The starting design is a 64-residue minibinder whose two helices, joined by a loop, lie along a helical stretch of a DUF972 domain-containing protein from Limosilactobacillus. Every structure and binding outcome described here is computed rather than measured.

Target sequence: MSEHLDKGNLYDRLNQAIQQIRELVVSMEGLQKMMTQVLEENAALSIENDHLRRLLESQSQKDAGGLTASQKKLQKIYEEGFHICHEYYGKRRDDECLFCQSALNPRKKGK

Starting binder: SKERRRLEAKLAFTIEQKGKAQALLAKAEFYHKKGILSQEIVDMNRSLVSRAKNFEAALKDLLN

Computed backbone of the complex, before any changes:
């Protein structure tokens, strides 16, 4: 054993070290809890963000799937007496237009 | 001696706590790079590791 400090000084150093170790454990547990809480909140927000993103993508698909709604609008415009074909779009129609009718049903007949 | 065995037990405990603090720091650094944990949390973990290293050194000096 190496040469010793004064006995009172040694006991003070030992007691101080023990107290600092105890404080270290308490501080570490508190910090771990804080980190866990932040990480859990972040995960919850990420789940909500993903849910909202899917809702926005679904809304975009409804707008793109509004091809059906757009087709209904185009049919109404045609029924109101206007061309909807690429050739004469927006011009008043005098008679039935085969280009418009082809545009309203560009695929084969209903399935 | 009894005192030496007690110091050795405290050193072993401190080394264990240092390892735990180092693992927390690594976790804090990982999530800090992801933008999830603040630099303040990283710095708090660095302080814990530094304190554990200081206690380890002090105990090793007492045992030598």

The binder's first helix, from Leu7 to Tyr31, follows a mostly hydrophobic stripe of target residues: Leu14, Ile18, Ile21, Val25, Met28, Met35 and Leu39. In the binder's loop, Ile36 and Leu37 cover the target between Met35 and Asn42. The second helix runs back alongside, setting binder Leu48 against target Leu24, Ser27, Met28 and Leu31. Each candidate is made from, and compared with, the best design so far, called the parent.

For valine in place of Phe13, isoleucine in place of Leu37 and valine in place of Leu48, the prediction is a large setback. In the parent, these residues cover separate hydrophobic patches around target Ile21, Val38 and Met28. The candidate has no reliably modelled pose. Lost bulk and added branching near the backbone may both hurt, but the changes cannot be judged separately.

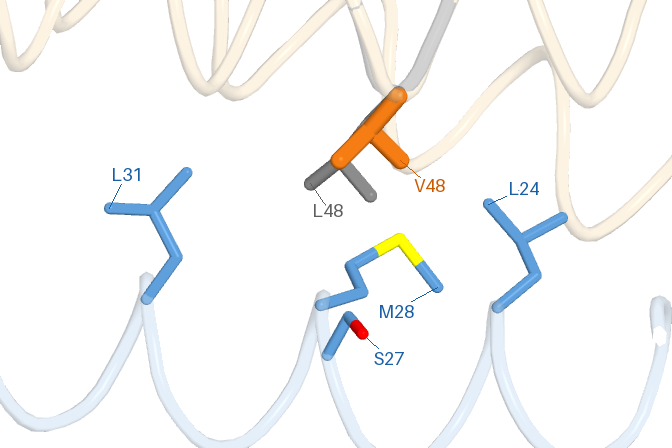
Valine in place of binder Leu48 is overlaid on the parent's pose beside target Leu24, Ser27, Met28 and Leu31, with the old side chain gray, the new orange and target residues blue. Throughout, dashed lines are the polar contacts of just the one model drawn; only those that persist from model to model count as bonds in the text.

With tyrosine in place of Asn45, modelled binding drops. The asparagine rests against target Leu31. Tyrosine keeps that contact, hydrogen bonds to the Leu31 backbone and reaches target Met35, but binder Leu24, Ala28 and Leu37 all lose their packing against that methionine. The ring seems to gain its contacts at its neighbours' expense.

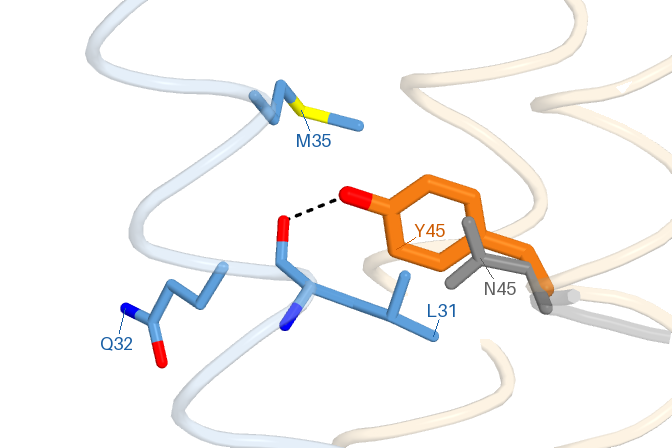
Tyrosine in place of binder Asn45 appears with target Leu31, Gln32 and Met35.

Isoleucine in place of Leu7, asparagine in place of Gln17 and glutamate in place of Phe55 are together predicted to destabilize the complex severely. The original residues meet target Leu14, the Val25 and Met28 pair, and the patch of Gln20, Ile21 and Leu24, respectively. No trustworthy pose emerges. A charge on that largely nonpolar patch is one possible cause, though it is not tested alone.

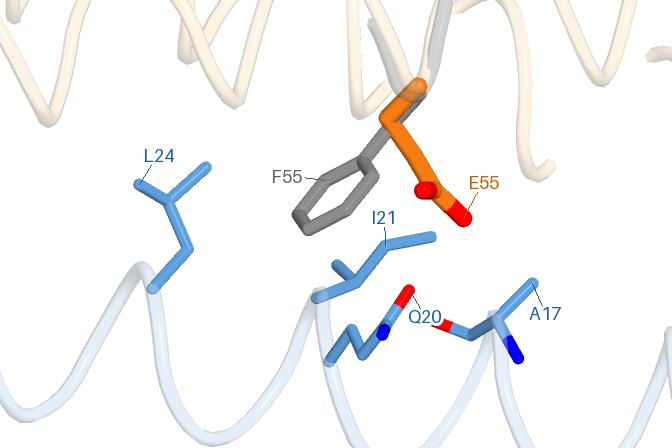
Glutamate in place of binder Phe55 is overlaid on the parent's pose near target Ala17, Gln20, Ile21 and Leu24.

If threonine goes in place of Leu7, leucine in place of Gln17 and methionine in place of Leu24, binding is predicted to be better. Leu17 meets target Val25 and Met28 as the glutamine did, now with a nonpolar side chain to match them. Met24 keeps target Met28 and Gln32 and trades Met35 for Leu31, while Thr7 only grazes target Leu14. Nearby, binder Lys20 gains a hydrogen bond to target Gln32, and binder Ala21 settles against Met28. A better hydrophobic fit around Met28 is plausible, although no single change can take the credit. All three carry forward in the new parent.

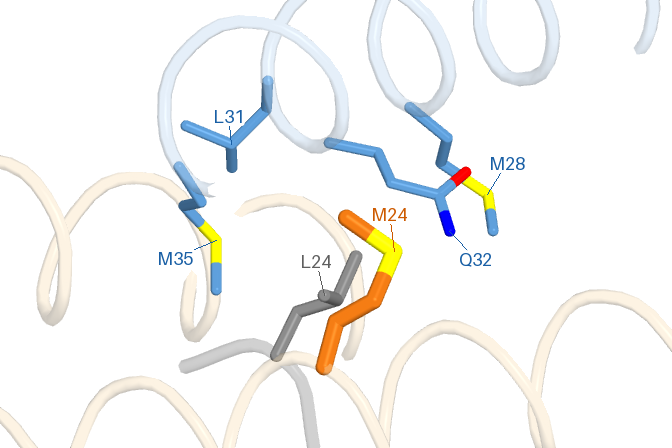
Methionine in place of binder Leu24 appears with target Met28, Leu31, Gln32 and Met35.

The candidate with phenylalanine in place of Met24 has a predicted affinity far below the parent's. Methionine fits among target Met28, Leu31 and Gln32, whereas the phenylalanine version cannot be placed with confidence. A site that accepts leucine or methionine may lack room for a rigid ring.

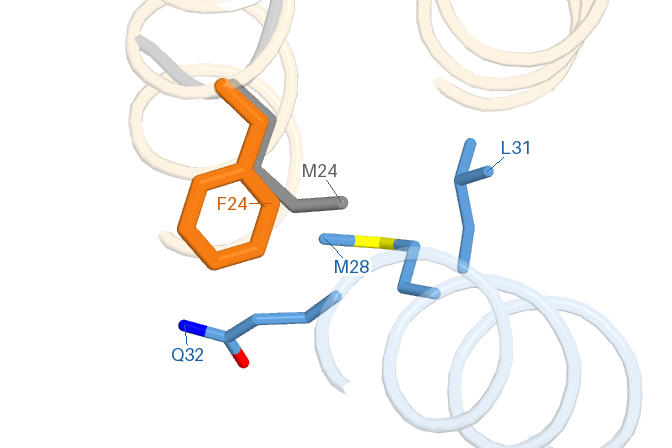
Phenylalanine in place of binder Met24 is overlaid on the parent's pose near target Met28, Leu31 and Gln32.

Tyrosine in place of Thr7, with phenylalanine in place of both Met44 and Arg51, amounts to a major computed setback. In the parent, Thr7 skims target Leu14, Met44 lies against target Leu31, and Arg51 touches target Leu24 while hydrogen bonding to Ser27. Phenylalanine cannot make that bond, and the rings may crowd the interface, but without a dependable pose the cause stays open.

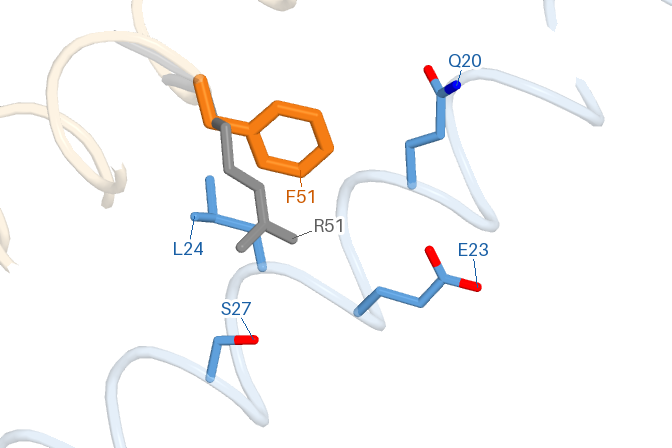
Phenylalanine in place of binder Arg51 is overlaid on the parent's pose near target Gln20, Glu23, Leu24 and Ser27.

Trying valine in place of Asn45 lowers modelled binding. Where asparagine sits against target Leu31, valine only brushes Leu31 and Met35. Binder Leu17 picks up target Leu24, but binder Lys20 loses both target Met28 and its hydrogen bond to Gln32. Hydrophobicity alone appears not to be what position 45 needs.

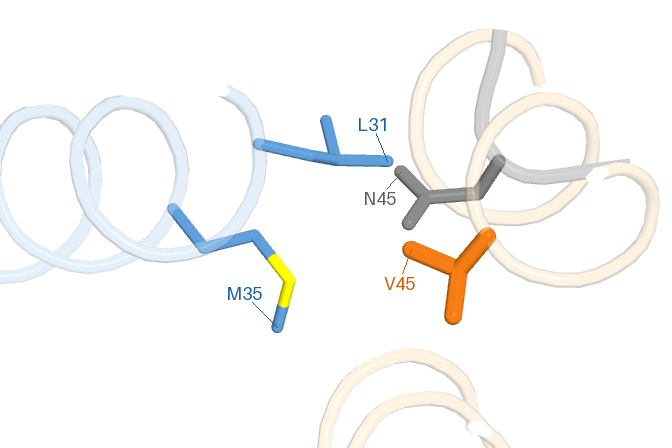
Valine in place of binder Asn45 appears with target Leu31 and Met35.

The expected outcome of valine in place of Thr7, tyrosine in place of Ala28 and isoleucine in place of Arg51 is a much less stable complex. No clear pose is found. The parent's Thr7 and Ala28 only just reach target Leu14 and Met35, respectively. Tyrosine may overfill the alanine's space, and isoleucine cannot keep arginine's hydrogen bond to target Ser27, but neither effect is isolated.

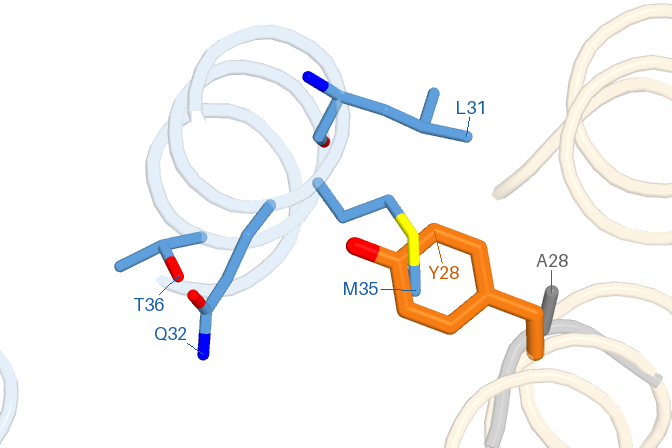
Tyrosine in place of binder Ala28 is overlaid on the parent's pose near target Leu31, Gln32, Met35 and Thr36.

If the binder takes valine in place of Phe13, methionine in place of Lys20 and tyrosine in place of Asn45, binding is expected to be far poorer. This removes the ring covering target Ile21 and Val25, along with the amine that bonds to target Gln32. The new contacts are too uncertain to read, though Tyr45 has already fared poorly alone.

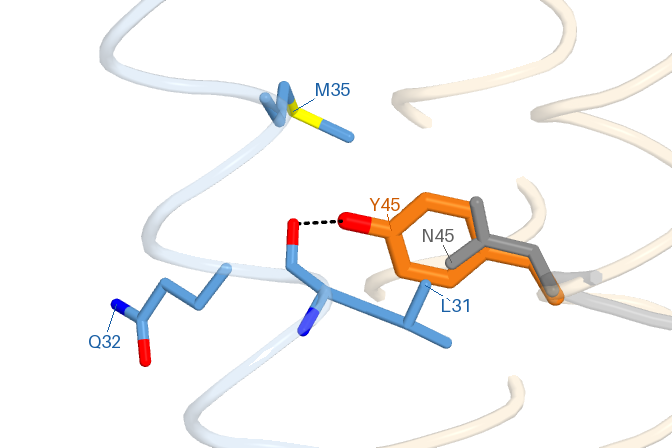
Tyrosine in place of binder Asn45 is drawn beside target Leu31, Gln32 and Met35.

For the candidate with valine in place of Tyr31, predicted affinity decreases. Valine still meets target Leu39, as the tyrosine does, but binder Ala21, Lys27 and Leu37 lose contact with target Met28, Met35 and Leu39, respectively. The larger residue may help seat this end of the binder.

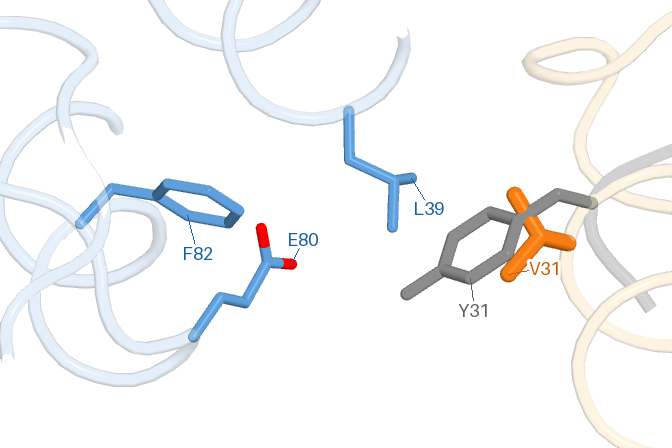
Valine in place of binder Tyr31 appears with target Leu39, Glu80 and Phe82.

Aspartate in place of Asn45 comes out as a neutral change in the prediction. Both side chains lie against target Leu31 and have nearly the same shape, which suggests that a compact polar group suits this spot with or without a charge. The parent keeps asparagine.

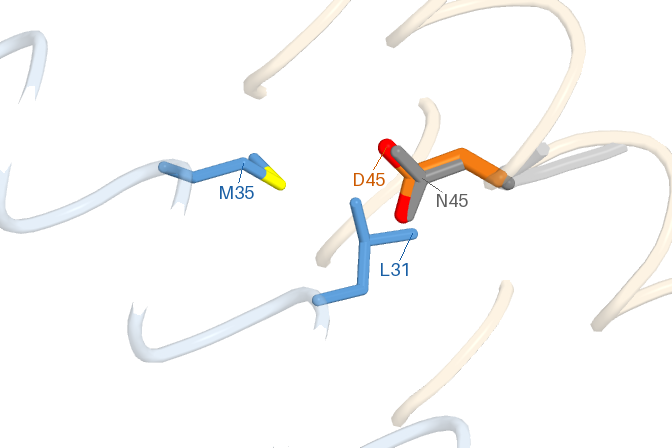
Aspartate in place of binder Asn45 appears with target Leu31 and Met35.

With phenylalanine in place of Ile36, modelled binding drops sharply. This loop position stays against target Asn42 and adds a hydrogen bond to it through the backbone. Meanwhile binder Leu37 loses target Met35, and binder Lys20 loses its bond to target Gln32. The ring may shift how the binder sits, though these contacts hardly explain so large a drop.

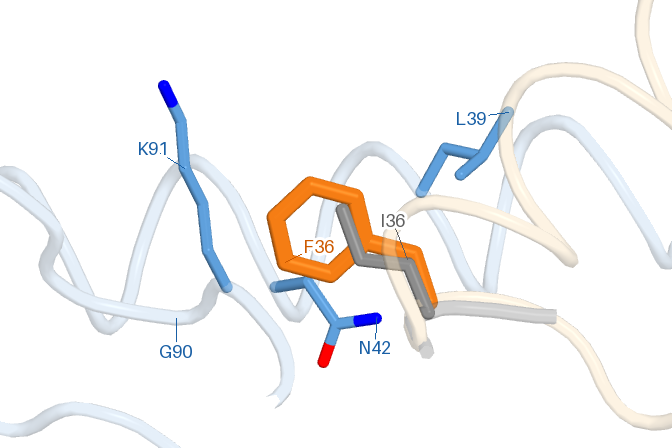
Phenylalanine in place of binder Ile36 appears near target Leu39, Asn42, Gly90 and Lys91, with the parent overlaid on the candidate's pose.

Valine in place of Leu37 is predicted to destabilize the complex greatly. From the loop, leucine reaches target Met35, Val38 and Leu39, while valine leaves the binder without a convincing placement. Being shorter by one carbon, it probably cannot span that hydrophobic patch.

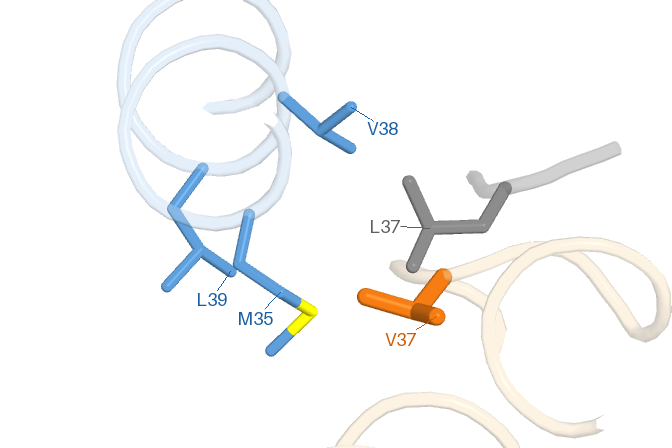
Valine in place of binder Leu37 appears with target Met35, Val38 and Leu39.

If tyrosine in place of Asn45 is the only change to the current parent, binding is expected to be much poorer. The ring again adds target Met35 to the existing Leu31 contact. Binder Lys20 loses its bond to target Gln32, and binder Ala21 and Leu37 come away from target Met28 and Leu39, respectively. In both backgrounds, bulk here seems to disturb packing elsewhere.

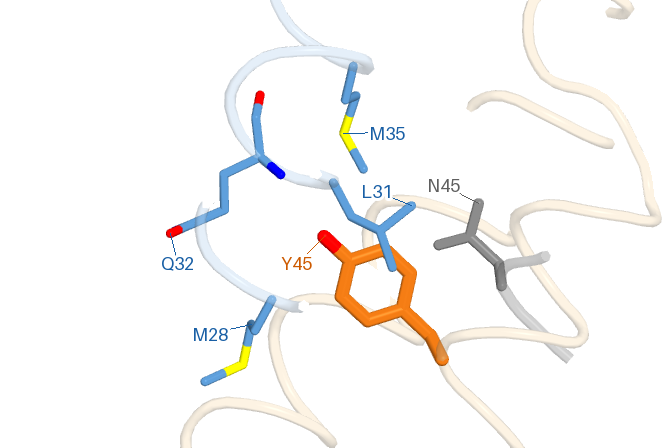
Tyrosine in place of binder Asn45 appears with target Met28, Leu31, Gln32 and Met35.

The candidate with lysine in place of Arg51 roughly matches the parent in predicted affinity. Lysine makes only glancing contact with target Leu24 and lacks arginine's hydrogen bond to target Serine 27, so that bond appears dispensable, at least when a long, positive side chain remains. Arginine stays in the parent.

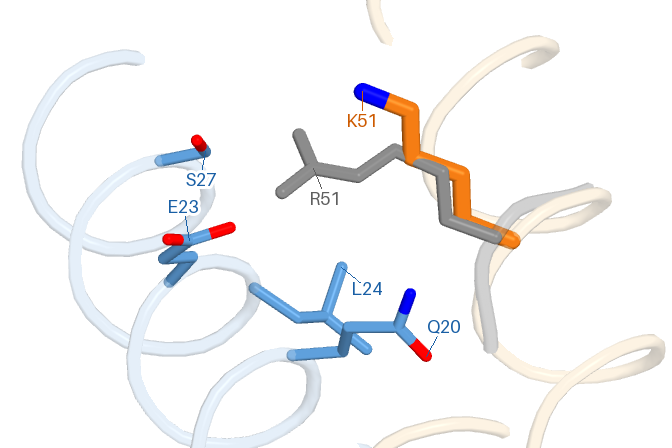
Lysine in place of binder Arg51 appears with target Gln20, Glu23, Leu24 and Ser27.

For tyrosine in place of Ala28, isoleucine in place of Ala52 and arginine in place of Leu59, the computed result is a large setback. The original residues lightly touch target Met35, Leu24, and the group of Leu14, Ala17 and Ile21, respectively. The candidate's pose is unresolved. Light contact need not mean spare room, and either added bulk or a charge beside nonpolar residues could be responsible.

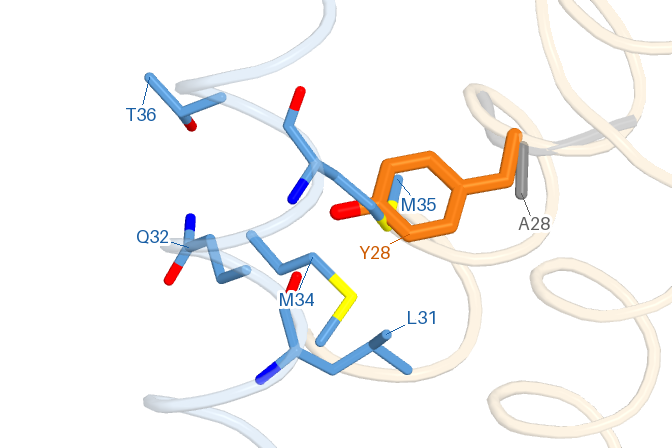
Tyrosine in place of binder Ala28 is overlaid on the parent's pose near target Leu31, Gln32, Met34, Met35 and Thr36.

Trying valine in place of Phe55 raises modelled binding. Valine keeps target Gln20 and Ile21 and gives up Leu24, while binder Lys10 gains target Ile21 and binder Leu59 closes onto target Ala17. Removing the ring may let both helices settle closer to the target. This candidate becomes the parent.

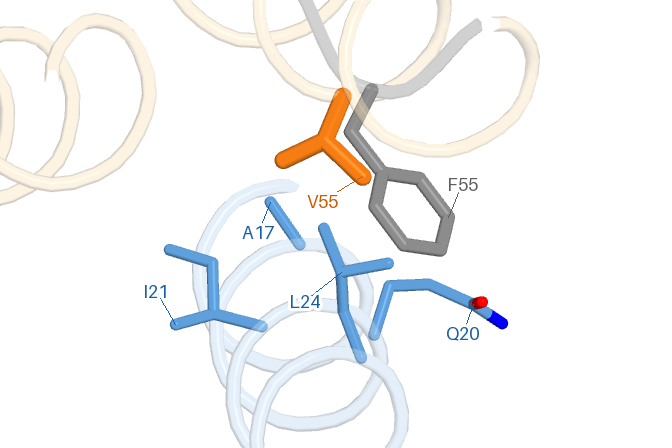
Valine in place of binder Phe55 appears with target Ala17, Gln20, Ile21 and Leu24.

The predicted outcome of lysine in place of Ala21 is a strongly destabilized complex. Alanine's methyl group sits directly against target Met28, and with lysine no credible pose is obtained. A long, charged side chain probably fits neither the space nor its nonpolar surroundings.

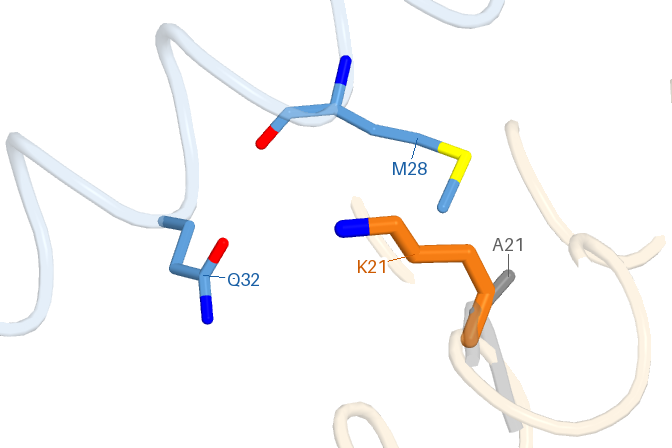
Lysine in place of binder Ala21 is overlaid on the parent's pose near target Met28 and Gln32.

The best design overall carries threonine in place of Leu7, leucine in place of Gln17, methionine in place of Leu24 and valine in place of Phe55. It is predicted to bind far better than the start, with a confidently modelled interface.

Final binder: SKERRRTEAKLAFTIELKGKAQAMLAKAEFYHKKGILSQEIVDMNRSLVSRAKNVEAALKDLLN

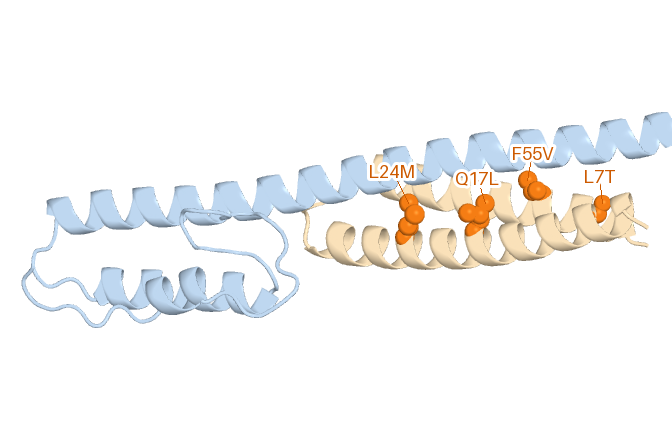
The whole final complex shows the target in pale blue and the binder in pale orange, with side chains that differ from the start as orange spheres.

Against this target, the predictions favor closely fitted hydrophobic side chains along the helical stripe. At the centre, binder Leu17, a small Ala21, a flexible Met24 and Leu48 surround target Met28. Toward the loop, binder Tyr31, Ile36 and Leu37 cover the target from Met35 to Asn42, and each outperforms the single replacement tried. Around target Ile21, a compact valine is preferred to phenylalanine at binder position 55. Binder Phe13 packs there too, though it and Leu48 are only ever changed in combinations. At the far end, binder Leu62 meets target Leu10, Arg13 and Leu14, and binder Asp61 forms a salt bridge with Arg13; neither position is tested.

Among the binder's polar positions, the predictions favor asparagine or aspartate at 45 and accept arginine or lysine at 51. They disfavor aromatic rings at 24, 36 and 45, valine at 31, 37 and 45, and lysine at 21. They also favor preserving the neighbours' packing over adding a hydrogen bond that comes with a bulkier side chain.